Antibody Fv variants against a cyanobacterial single-stranded DNA-binding protein

The target is the single-stranded DNA-binding protein of Synechococcaceae cyanobacterium SM2_3_2. The site consists mostly of strands bearing aromatic and charged side chains, along with a short loop and part of a helix.

Target sequence: MNQVILIGHLTANPESRYFASGANVTHFRIAVDRPKPRENQPQTDFFHCQAWGKLGDIISEFTRMGHQVAVQGSIHIESYDYEGQLRWKTYVKAENVRFLTSKAEATRLTEVREATAV

Starting Fv: VH: QVQLQESGPGLVKPSETLSLTCTVSGYSISSDYVWGWIRQPPGKGLEWIGSIDFTRYPKYNPSLKTRVTISVDTSKNQFSLKLSSVTAADTAVYYCARMDIEPSPDWFYAYDSFEIWGQGTMVTVSS VL: QSALTQPPSASGSPGQSVTISCTGTSSDVEDYYGFSWYQQHPGKAPKLMIYEDSKRPSGVPDRFSGSKSGNTASLTVSGLQAEDEADYYCSSVVKNKYVVFGGGTKLTVL

Computed backbone of the complex, before any changes:
Amino acid sequence: MNQVILIGHLTANPESRYFASGANVTHFRIAVDRPKPRENQPQTDFFHCQAWGKLGDIISEFTRMGHQVAVQGSIHIESYDYEGQLRWKTYVKAENVRFLTSKAEATRLTEVREATAV
Amino acid sequence: QVQLQESGPGLVKPSETLSLTCTVSGYSISSDYVWGWIRQPPGKGLEWIGSIDFTRYPKYNPSLKTRVTISVDTSKNQFSLKLSSVTAADTAVYYCARMDIEPSPDWFYAYDSFEIWGQGTMVTVSS
Amino acid sequence: QSALTQPPSASGSPGQSVTISCTGTSSDVEDYYGFSWYQQHPGKAPKLMIYEDSKRPSGVPDRFSGSKSGNTASLTVSGLQAEDEADYYCSSVVKNKYVVFGGGTKLTVL
Repeated sequence: MNQVILIGHLTANPESRYFASGANVTHFRIAVDRPKPRENQPQTDFFHCQAWGKLGDIISEFTRMGHQVAVQGSIHIESYDYEGQLRWKTYVKAENVRFLTSKAEATRLTEVREATAV
Repeated sequence: QVQLQESGPGLVKPSETLSLTCTVSGYSISSDYVWGWIRQPPGKGLEWIGSIDFTRYPKYNPSLKTRVTISVDTSKNQFSLKLSSVTAADTAVYYCARMDIEPSPDWFYAYDSFEIWGQGTMVTVSS
Repeated sequence: QSALTQPPSASGSPGQSVTISCTGTSSDVEDYYGFSWYQQHPGKAPKLMIYEDSKRPSGVPDRFSGSKSGNTASLTVSGLQAEDEADYYCSSVVKNKYVVFGGGTKLTVL
């Protein structure tokens, strides 16, 4: 059994990549506040998430920095070689995502982003 | 050793449905790979028909999208192509292929392309 | 409408270098998400030579090199050998979601 359920806010706009086969993956990072953090401990945990295929396209199309989502998926740990050293990365492979930001709030967040980006 | 083999009728009548199957051996089709169909009319270039990823999300060439269905049968370790309403313009060698994906240092995978191909099967559309 | 344009033919003598171009018809360079190159001998399935603009799969000699500038990808074959005579196709992912191939280039080794 490998299951994760997280509720949090996107820390940046999602990023997508497209393969030469036409397949796709979307990466996003969510911030999840700790319920009762102790003094001198982090207040927030950050989770790297990825979604493939249709779910990836939906997340890329409908979510932006600051949006709240619920993510259901599994934890994946992958190794890779970097400059001759074995390295590890841990991420959530999303299976389901629920958008929790209302249409009105999504519109407000877009207007704030466009006003500050100039 | 991973092998791909196309199978299906070599002759299809106009207006009927072309139906091909790619049998995958030496590997499970339900893994983290992408499976594609590419065709080549005699004496002409390659044309991507479509692909299906391990989440069963298909992508299709826009010029063929209304006529194409790609599907996976995990119980038979196969994926298939159906192309409806065929004409002589659909006469071609049809290839199935697999794209490999490798982990990378960033939060994405290294891009790859169709590295493993079937031998191809000729389909002629004629009365 | 995004497409890939290749010269229909190229040629060189043994030991020389030949460069084959692949140009996207869209002026927006963000329409193209990486270029691949395939070699095809007559009667054979295509073989991947270059992916992600410049990377070689295992087993492809380093005399095959790829590059990209704007919406133009280039395949360079150096130290030309008789076995390099084949058709060469470029490919890319366009407008985020679908794959295009160039029309192909017939490389002749003189």

All structures here are models, and every verdict on binding comes from a computed assessment of the interface, not a measurement. HC and LC mark the antibody's heavy and light chains, and numbering is sequential along each chain.

The first variant combines HC I29S, M99A and F108K. In the starting design, HC I29 has no stable target contact, HC M99 rests on target F19 and S21, and HC F108 lies across target E15, S16, R17, V25 and H27. The variant scores above the start and becomes the current lead. HC K108 forms a salt bridge with target E15 and a backbone hydrogen bond to H27, while HC A99 only grazes target S21 and HC S29 stays off the interface. Nearby, HC Y109 trades its packing on target W52 and hydrogen bond to E78 for packing on R17. The new charge pair may help, but the three swaps cannot be judged separately.

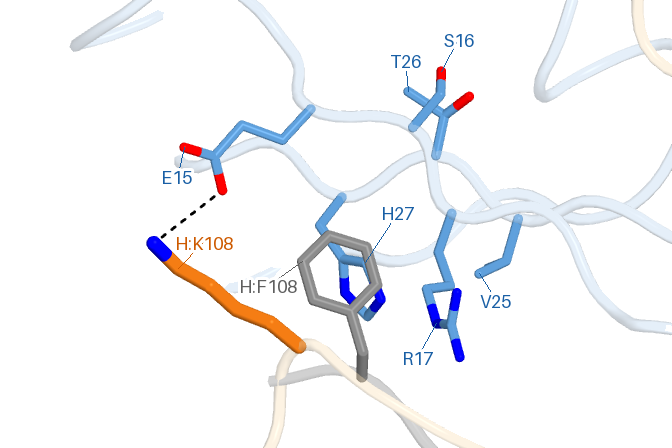
HC F108K, with the old side chain in gray, the new one in orange, and target E15, S16, R17, V25, T26 and H27 in blue. Each close-up shows one of several predicted models, with close polar atoms joined by dashes; only those that persist from model to model count as bonds in the text.

HC Y109K replaces the tyrosine that now leans on target R17. Predicted affinity increases, and the swap is kept. The lysine finds no lasting partner, but contacts change around it in CDR-H3: HC P105 takes over from HC S104 in making a backbone hydrogen bond to target K89, and HC W107 exchanges target H48 and K89 for E15 and S16. The benefit may therefore be indirect, arising from how the loop settles.

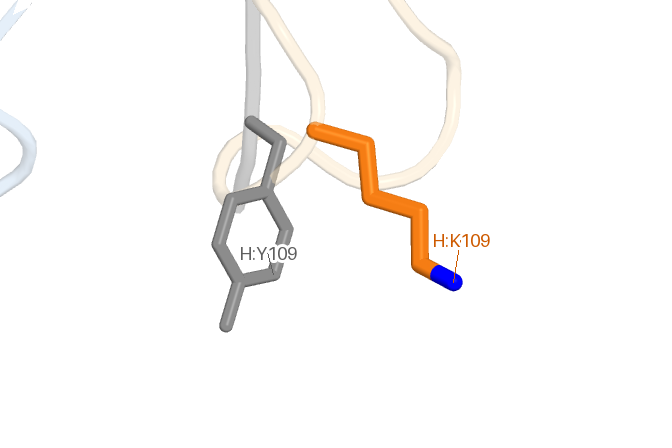
HC Y109K, with the old binder overlaid on the new pose and no target residue within drawing range.

The next variant carries HC F54K, HC F114Y and LC E52V. The two phenylalanines touch target W52 and S21 respectively, and the glutamate pairs with target R17. This combination ranks lower than the current lead. HC Y114 adds a hydrogen bond to the backbone of target S21, but HC K54 gives up the aromatic packing and sits near the like charge of target K93, and LC V52 loses the salt bridge. Those costs plausibly outweigh the added bond.

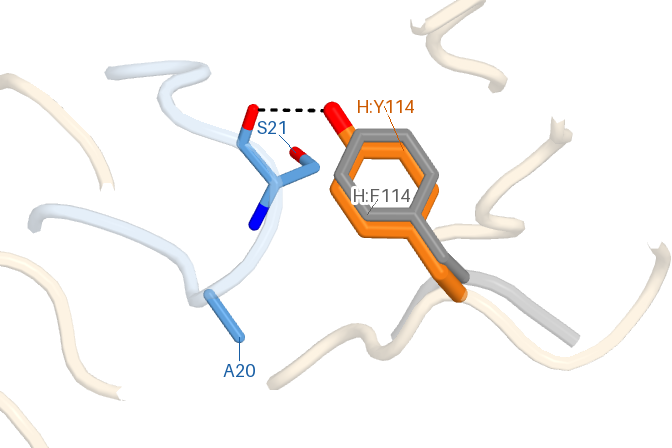
HC F114Y beside target A20 and S21.

HC K108Y and Y111Q are tried together. HC K108 has its salt bridge to target E15 and, in the current lead, a backbone hydrogen bond to R17, while HC Y111 just brushes target R17 and F19. The pair comes out behind in the prediction. HC Y108 keeps the backbone bond but offers target E15 only a neutral hydrogen bond, and HC Q111 remains peripheral. HC W107 also loses its packing on target S16 and R17, which could matter as much as the missing charge.

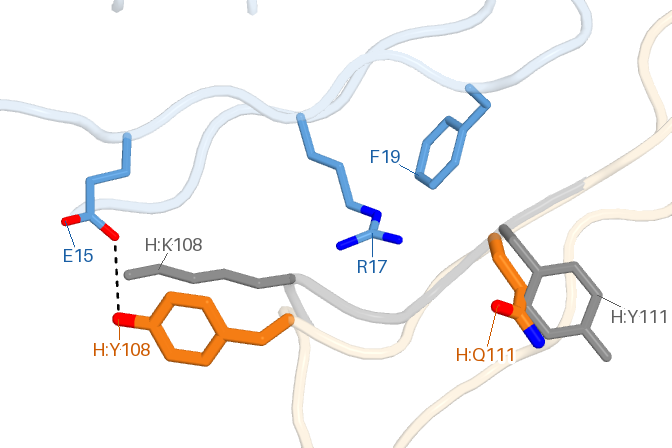
HC K108Y and Y111Q with target E15, R17 and F19.

Another variant brings together HC Y57F, LC E52R and LC V99L. HC Y57 lies against target G53, K54 and D57 and hydrogen-bonds to that aspartate. LC E52 pairs with target R17, and LC V99 touches target S21. The result scores far below the current lead. No reliable pose emerges, so new contacts cannot be read. Removing the tyrosine hydroxyl, setting arginine against arginine and crowding the target's short loop are all possible causes.

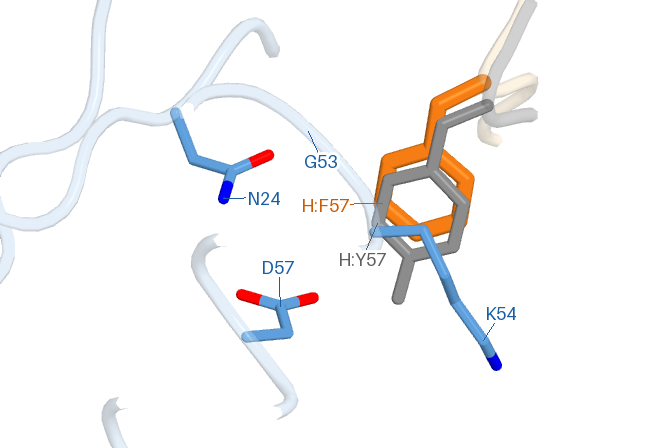
HC Y57F with target N24, G53, K54 and D57.

HC W107N changes a tryptophan that spreads over target E15, S16, R17, V25 and H27. The swap is predicted to diminish binding. The asparagine touches target Y80 instead, and HC P105 loses its backbone hydrogen bond to target K89. A small polar side chain probably cannot cover the strand surface that the indole ring buries.

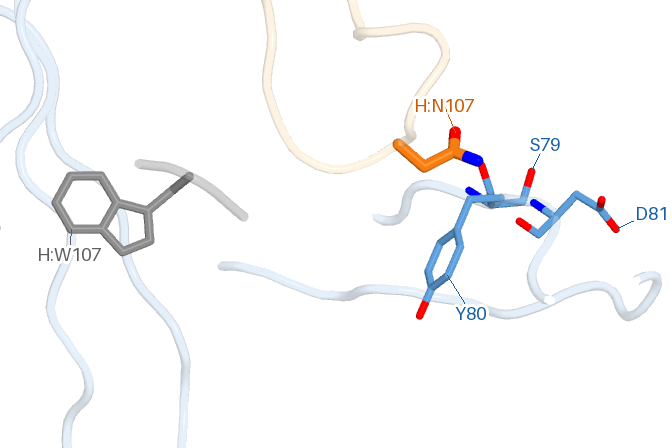
HC W107N near target S79, Y80 and D81, with the old binder overlaid on the new pose.

HC W107S and A110P alter the same tryptophan along with an alanine that touches target F19 and makes a backbone hydrogen bond to R17. Predicted affinity decreases. Neither new residue holds a contact, and HC K108 loses its bonds to target E15 and R17, although HC D112 gains backbone bonds to target A20 and S21. Serine offers little surface to bury, and proline constrains the loop and lacks a backbone NH, so either could be responsible.

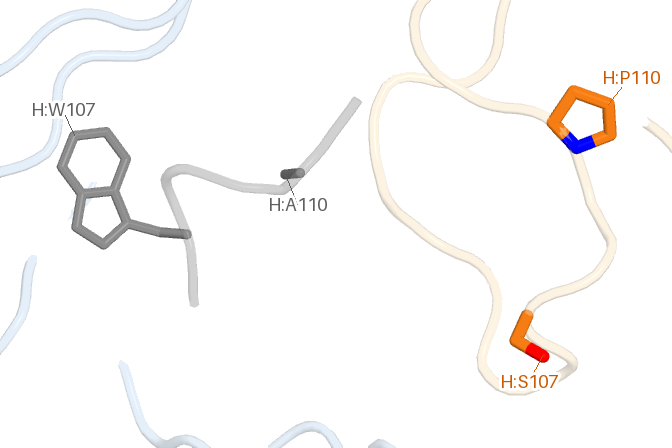
HC W107S and A110P, with the old binder overlaid on the new pose and no target residue within drawing range.

HC F54Y, HC F114N and LC E52Y revisit the residues that meet target W52, S21 and R17, respectively. The variant ranks much lower than the current lead. HC Y54 keeps target W52 and hydrogen-bonds to K93, but HC N114 leaves target S21, and LC Y52 merely lies against target R17 in place of the salt bridge. The whole pose shifts, taking HC T55 off target W52 and costing HC Y57 its packing on target D57. The lost contacts may be ones that keep the Fv seated.

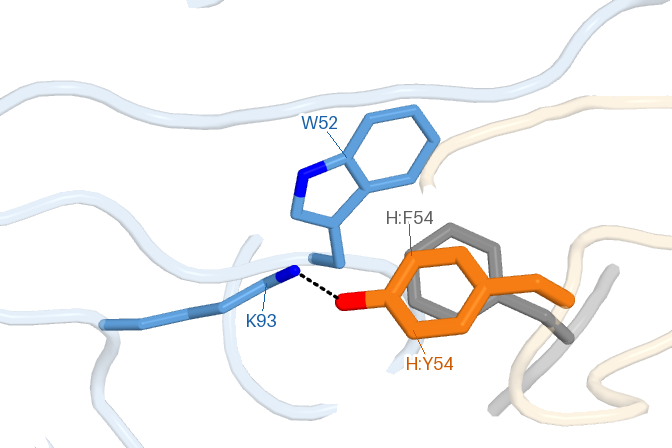
HC F54Y beside target W52 and K93.

HC P103V and LC G34A change two residues with no consistent target contact. The variant comes out ahead in the prediction, and both swaps join the current lead. HC V103 now rests on target F19, as does HC I101, and LC A34 meets target A20. HC K59 gains a salt bridge to target D57, while the one between HC K108 and target E15 disappears, suggesting that it is dispensable here. Fuller nonpolar packing around target F19 and A20 is a likely reason, though neither swap is tested alone.

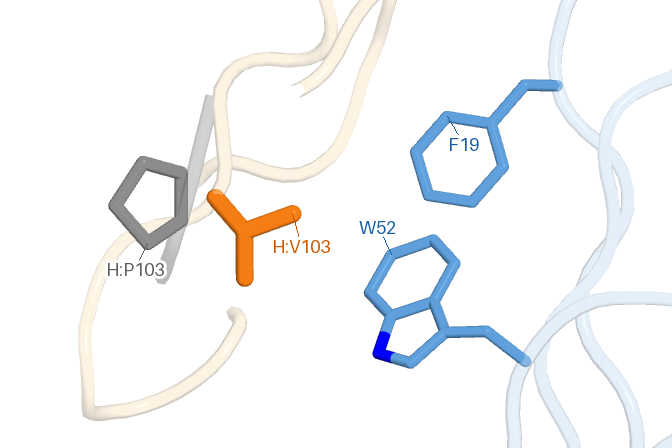
HC P103V with target F19 and W52.

HC P105V replaces a proline that rests on target E78 and Y80. The variant scores below the current lead. The valine keeps only target Y80, while HC V103 leaves target F19, HC D106 leaves target Y80, and HC W107 loses a backbone hydrogen bond to target R17. The proline therefore probably helps hold CDR-H3 in shape.

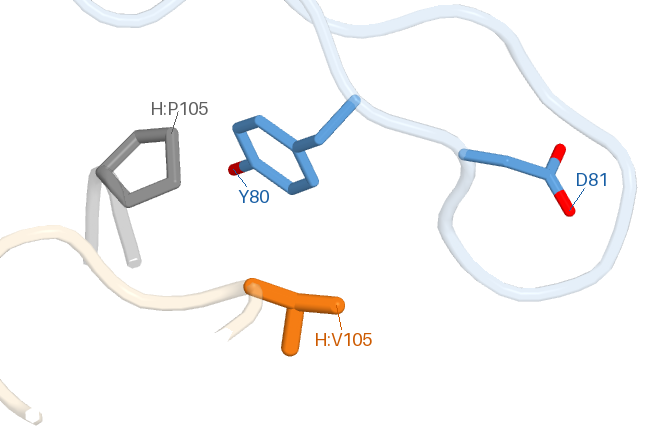
HC P105V near target Y80 and D81, with the old binder overlaid on the new pose.

HC K59F changes a lysine that, besides pairing with target D57, hydrogen-bonds to target N24 and the backbone of G22. Predicted affinity decreases sharply. The phenylalanine lies on target G22 and A23 but can make none of those polar bonds, and packing is also lost at HC T55, Y57 and V103. This single swap suggests that the spot needs a positively charged hydrogen-bond donor more than hydrophobic bulk.

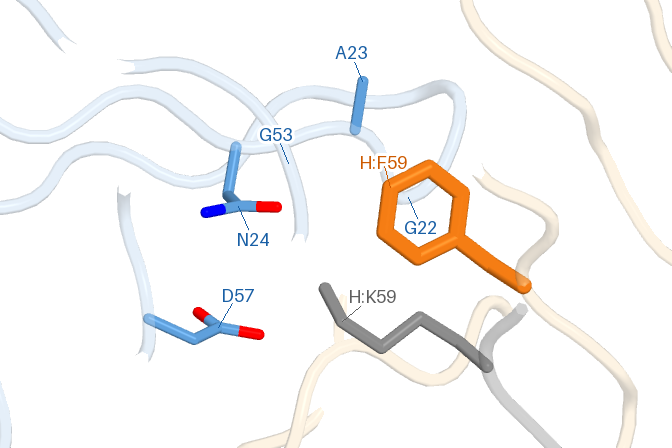
HC K59F with target G22, A23, N24, G53 and D57.

HC D32N, V34A and W107L come as a set. In the current lead, HC D32 has no settled partner, HC V34 touches target S21, and HC W107 covers target R17, V25, H27 and W52, with a backbone hydrogen bond to R17. The variant scores about level with the current lead and is not adopted. HC L107 retains only target H27, HC A34 skims target S21 and A23, and HC N32 reaches target W52. Leucine may preserve enough nonpolar surface where asparagine and serine do not, or the accompanying swaps may compensate.

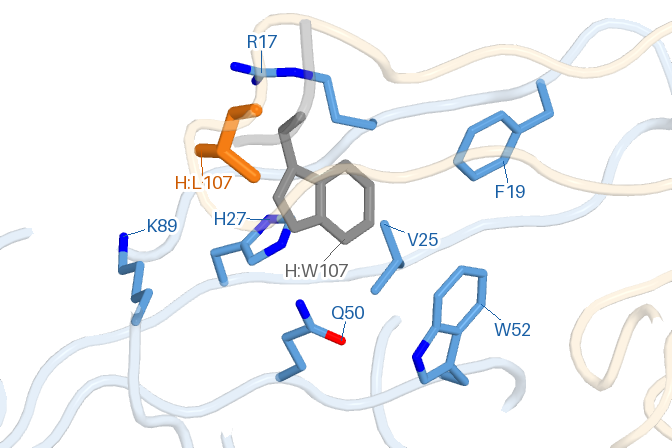
HC W107L among target R17, F19, V25, H27, Q50, W52 and K89.

HC Y57R, HC D106Y and LC K97F make up the next variant. HC Y57 sits on target G53, K54 and D57, HC D106 touches target Y80, and LC K97 lies against target Y18 while forming a salt bridge with D57. The variant comes out far behind in the prediction, and its placement is too uncertain to assign contacts. One possibility is that it suffers from replacing two partners of target D57 at once.

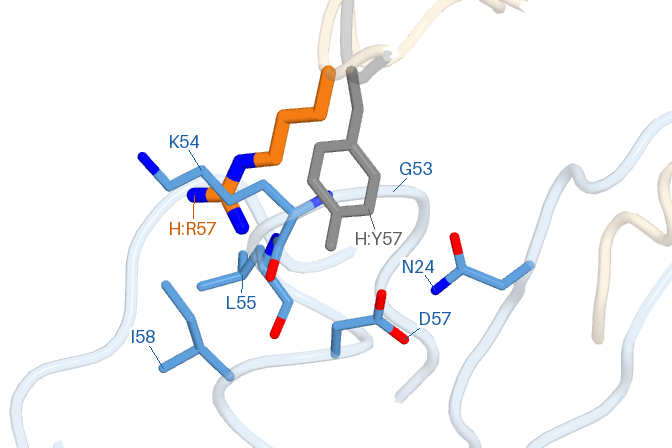
HC Y57R near target N24, G53, K54, L55, D57 and I58, with the variant overlaid on the earlier design's pose.

HC Y57R is also tried with HC V34A and V103T. The tyrosine contacts target G53, K54 and D57, and the valines touch target S21 and F19, respectively. This set is predicted to diminish binding greatly, again without a dependable pose to explain why. Every variant that replaces HC Y57 ends this way, whereas HC V34A also appears in a level result. That points toward the tyrosine, although it is never changed alone.

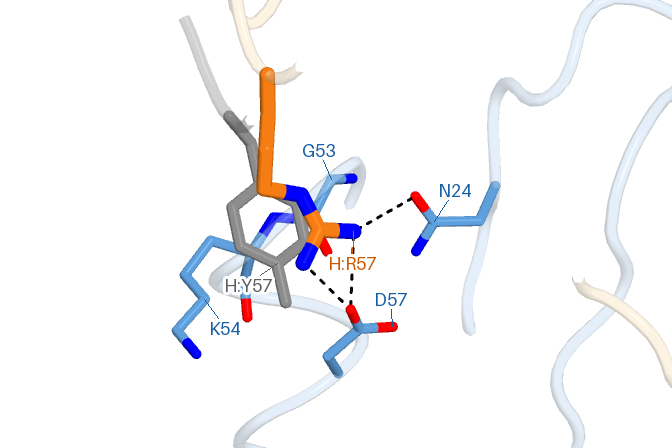
HC Y57R with target N24, G53, K54 and D57.

The best design carries HC I29S, M99A, P103V, F108K and Y109K, plus LC G34A. It ranks far higher than the start, and its predicted interface is moderately confident.

Final Fv: VH: QVQLQESGPGLVKPSETLSLTCTVSGYSSSSDYVWGWIRQPPGKGLEWIGSIDFTRYPKYNPSLKTRVTISVDTSKNQFSLKLSSVTAADTAVYYCARADIEVSPDWKKAYDSFEIWGQGTMVTVSS VL: QSALTQPPSASGSPGQSVTISCTGTSSDVEDYYAFSWYQQHPGKAPKLMIYEDSKRPSGVPDRFSGSKSGNTASLTVSGLQAEDEADYYCSSVVKNKYVVFGGGTKLTVL

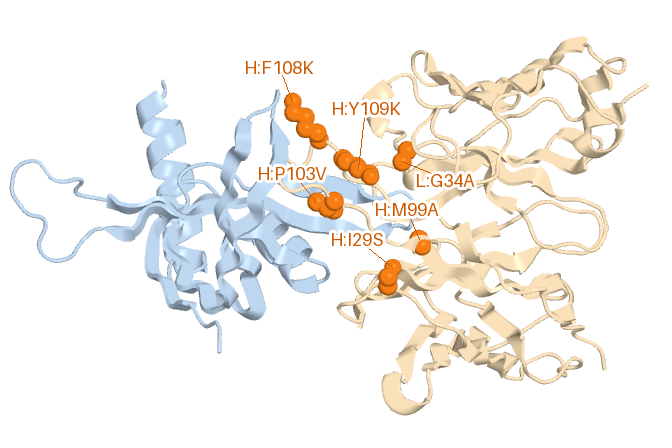
The final complex, with the target in pale blue, the binder in pale orange and side chains that differ from the start as orange spheres.

Overall, the predictions favor polar partners for target N24 and D57: lysine at HC 59 and, less directly shown, tyrosine at HC 57 and lysine at LC 97. They favor compact nonpolar residues around target F19 and A20, as at HC I101, HC V103 and LC A34, with HC F54 on target W52 and HC F114 on target S21. CDR-H3 does best with proline at HC 105, a sizeable hydrophobic residue at HC 107, and lysine over tyrosine at HC 109. The predictions argue against removing the partners of target D57, putting small polar residues at HC 107, and, on the evidence of combined swaps, placing positive charge beside target K93 or replacing LC E52.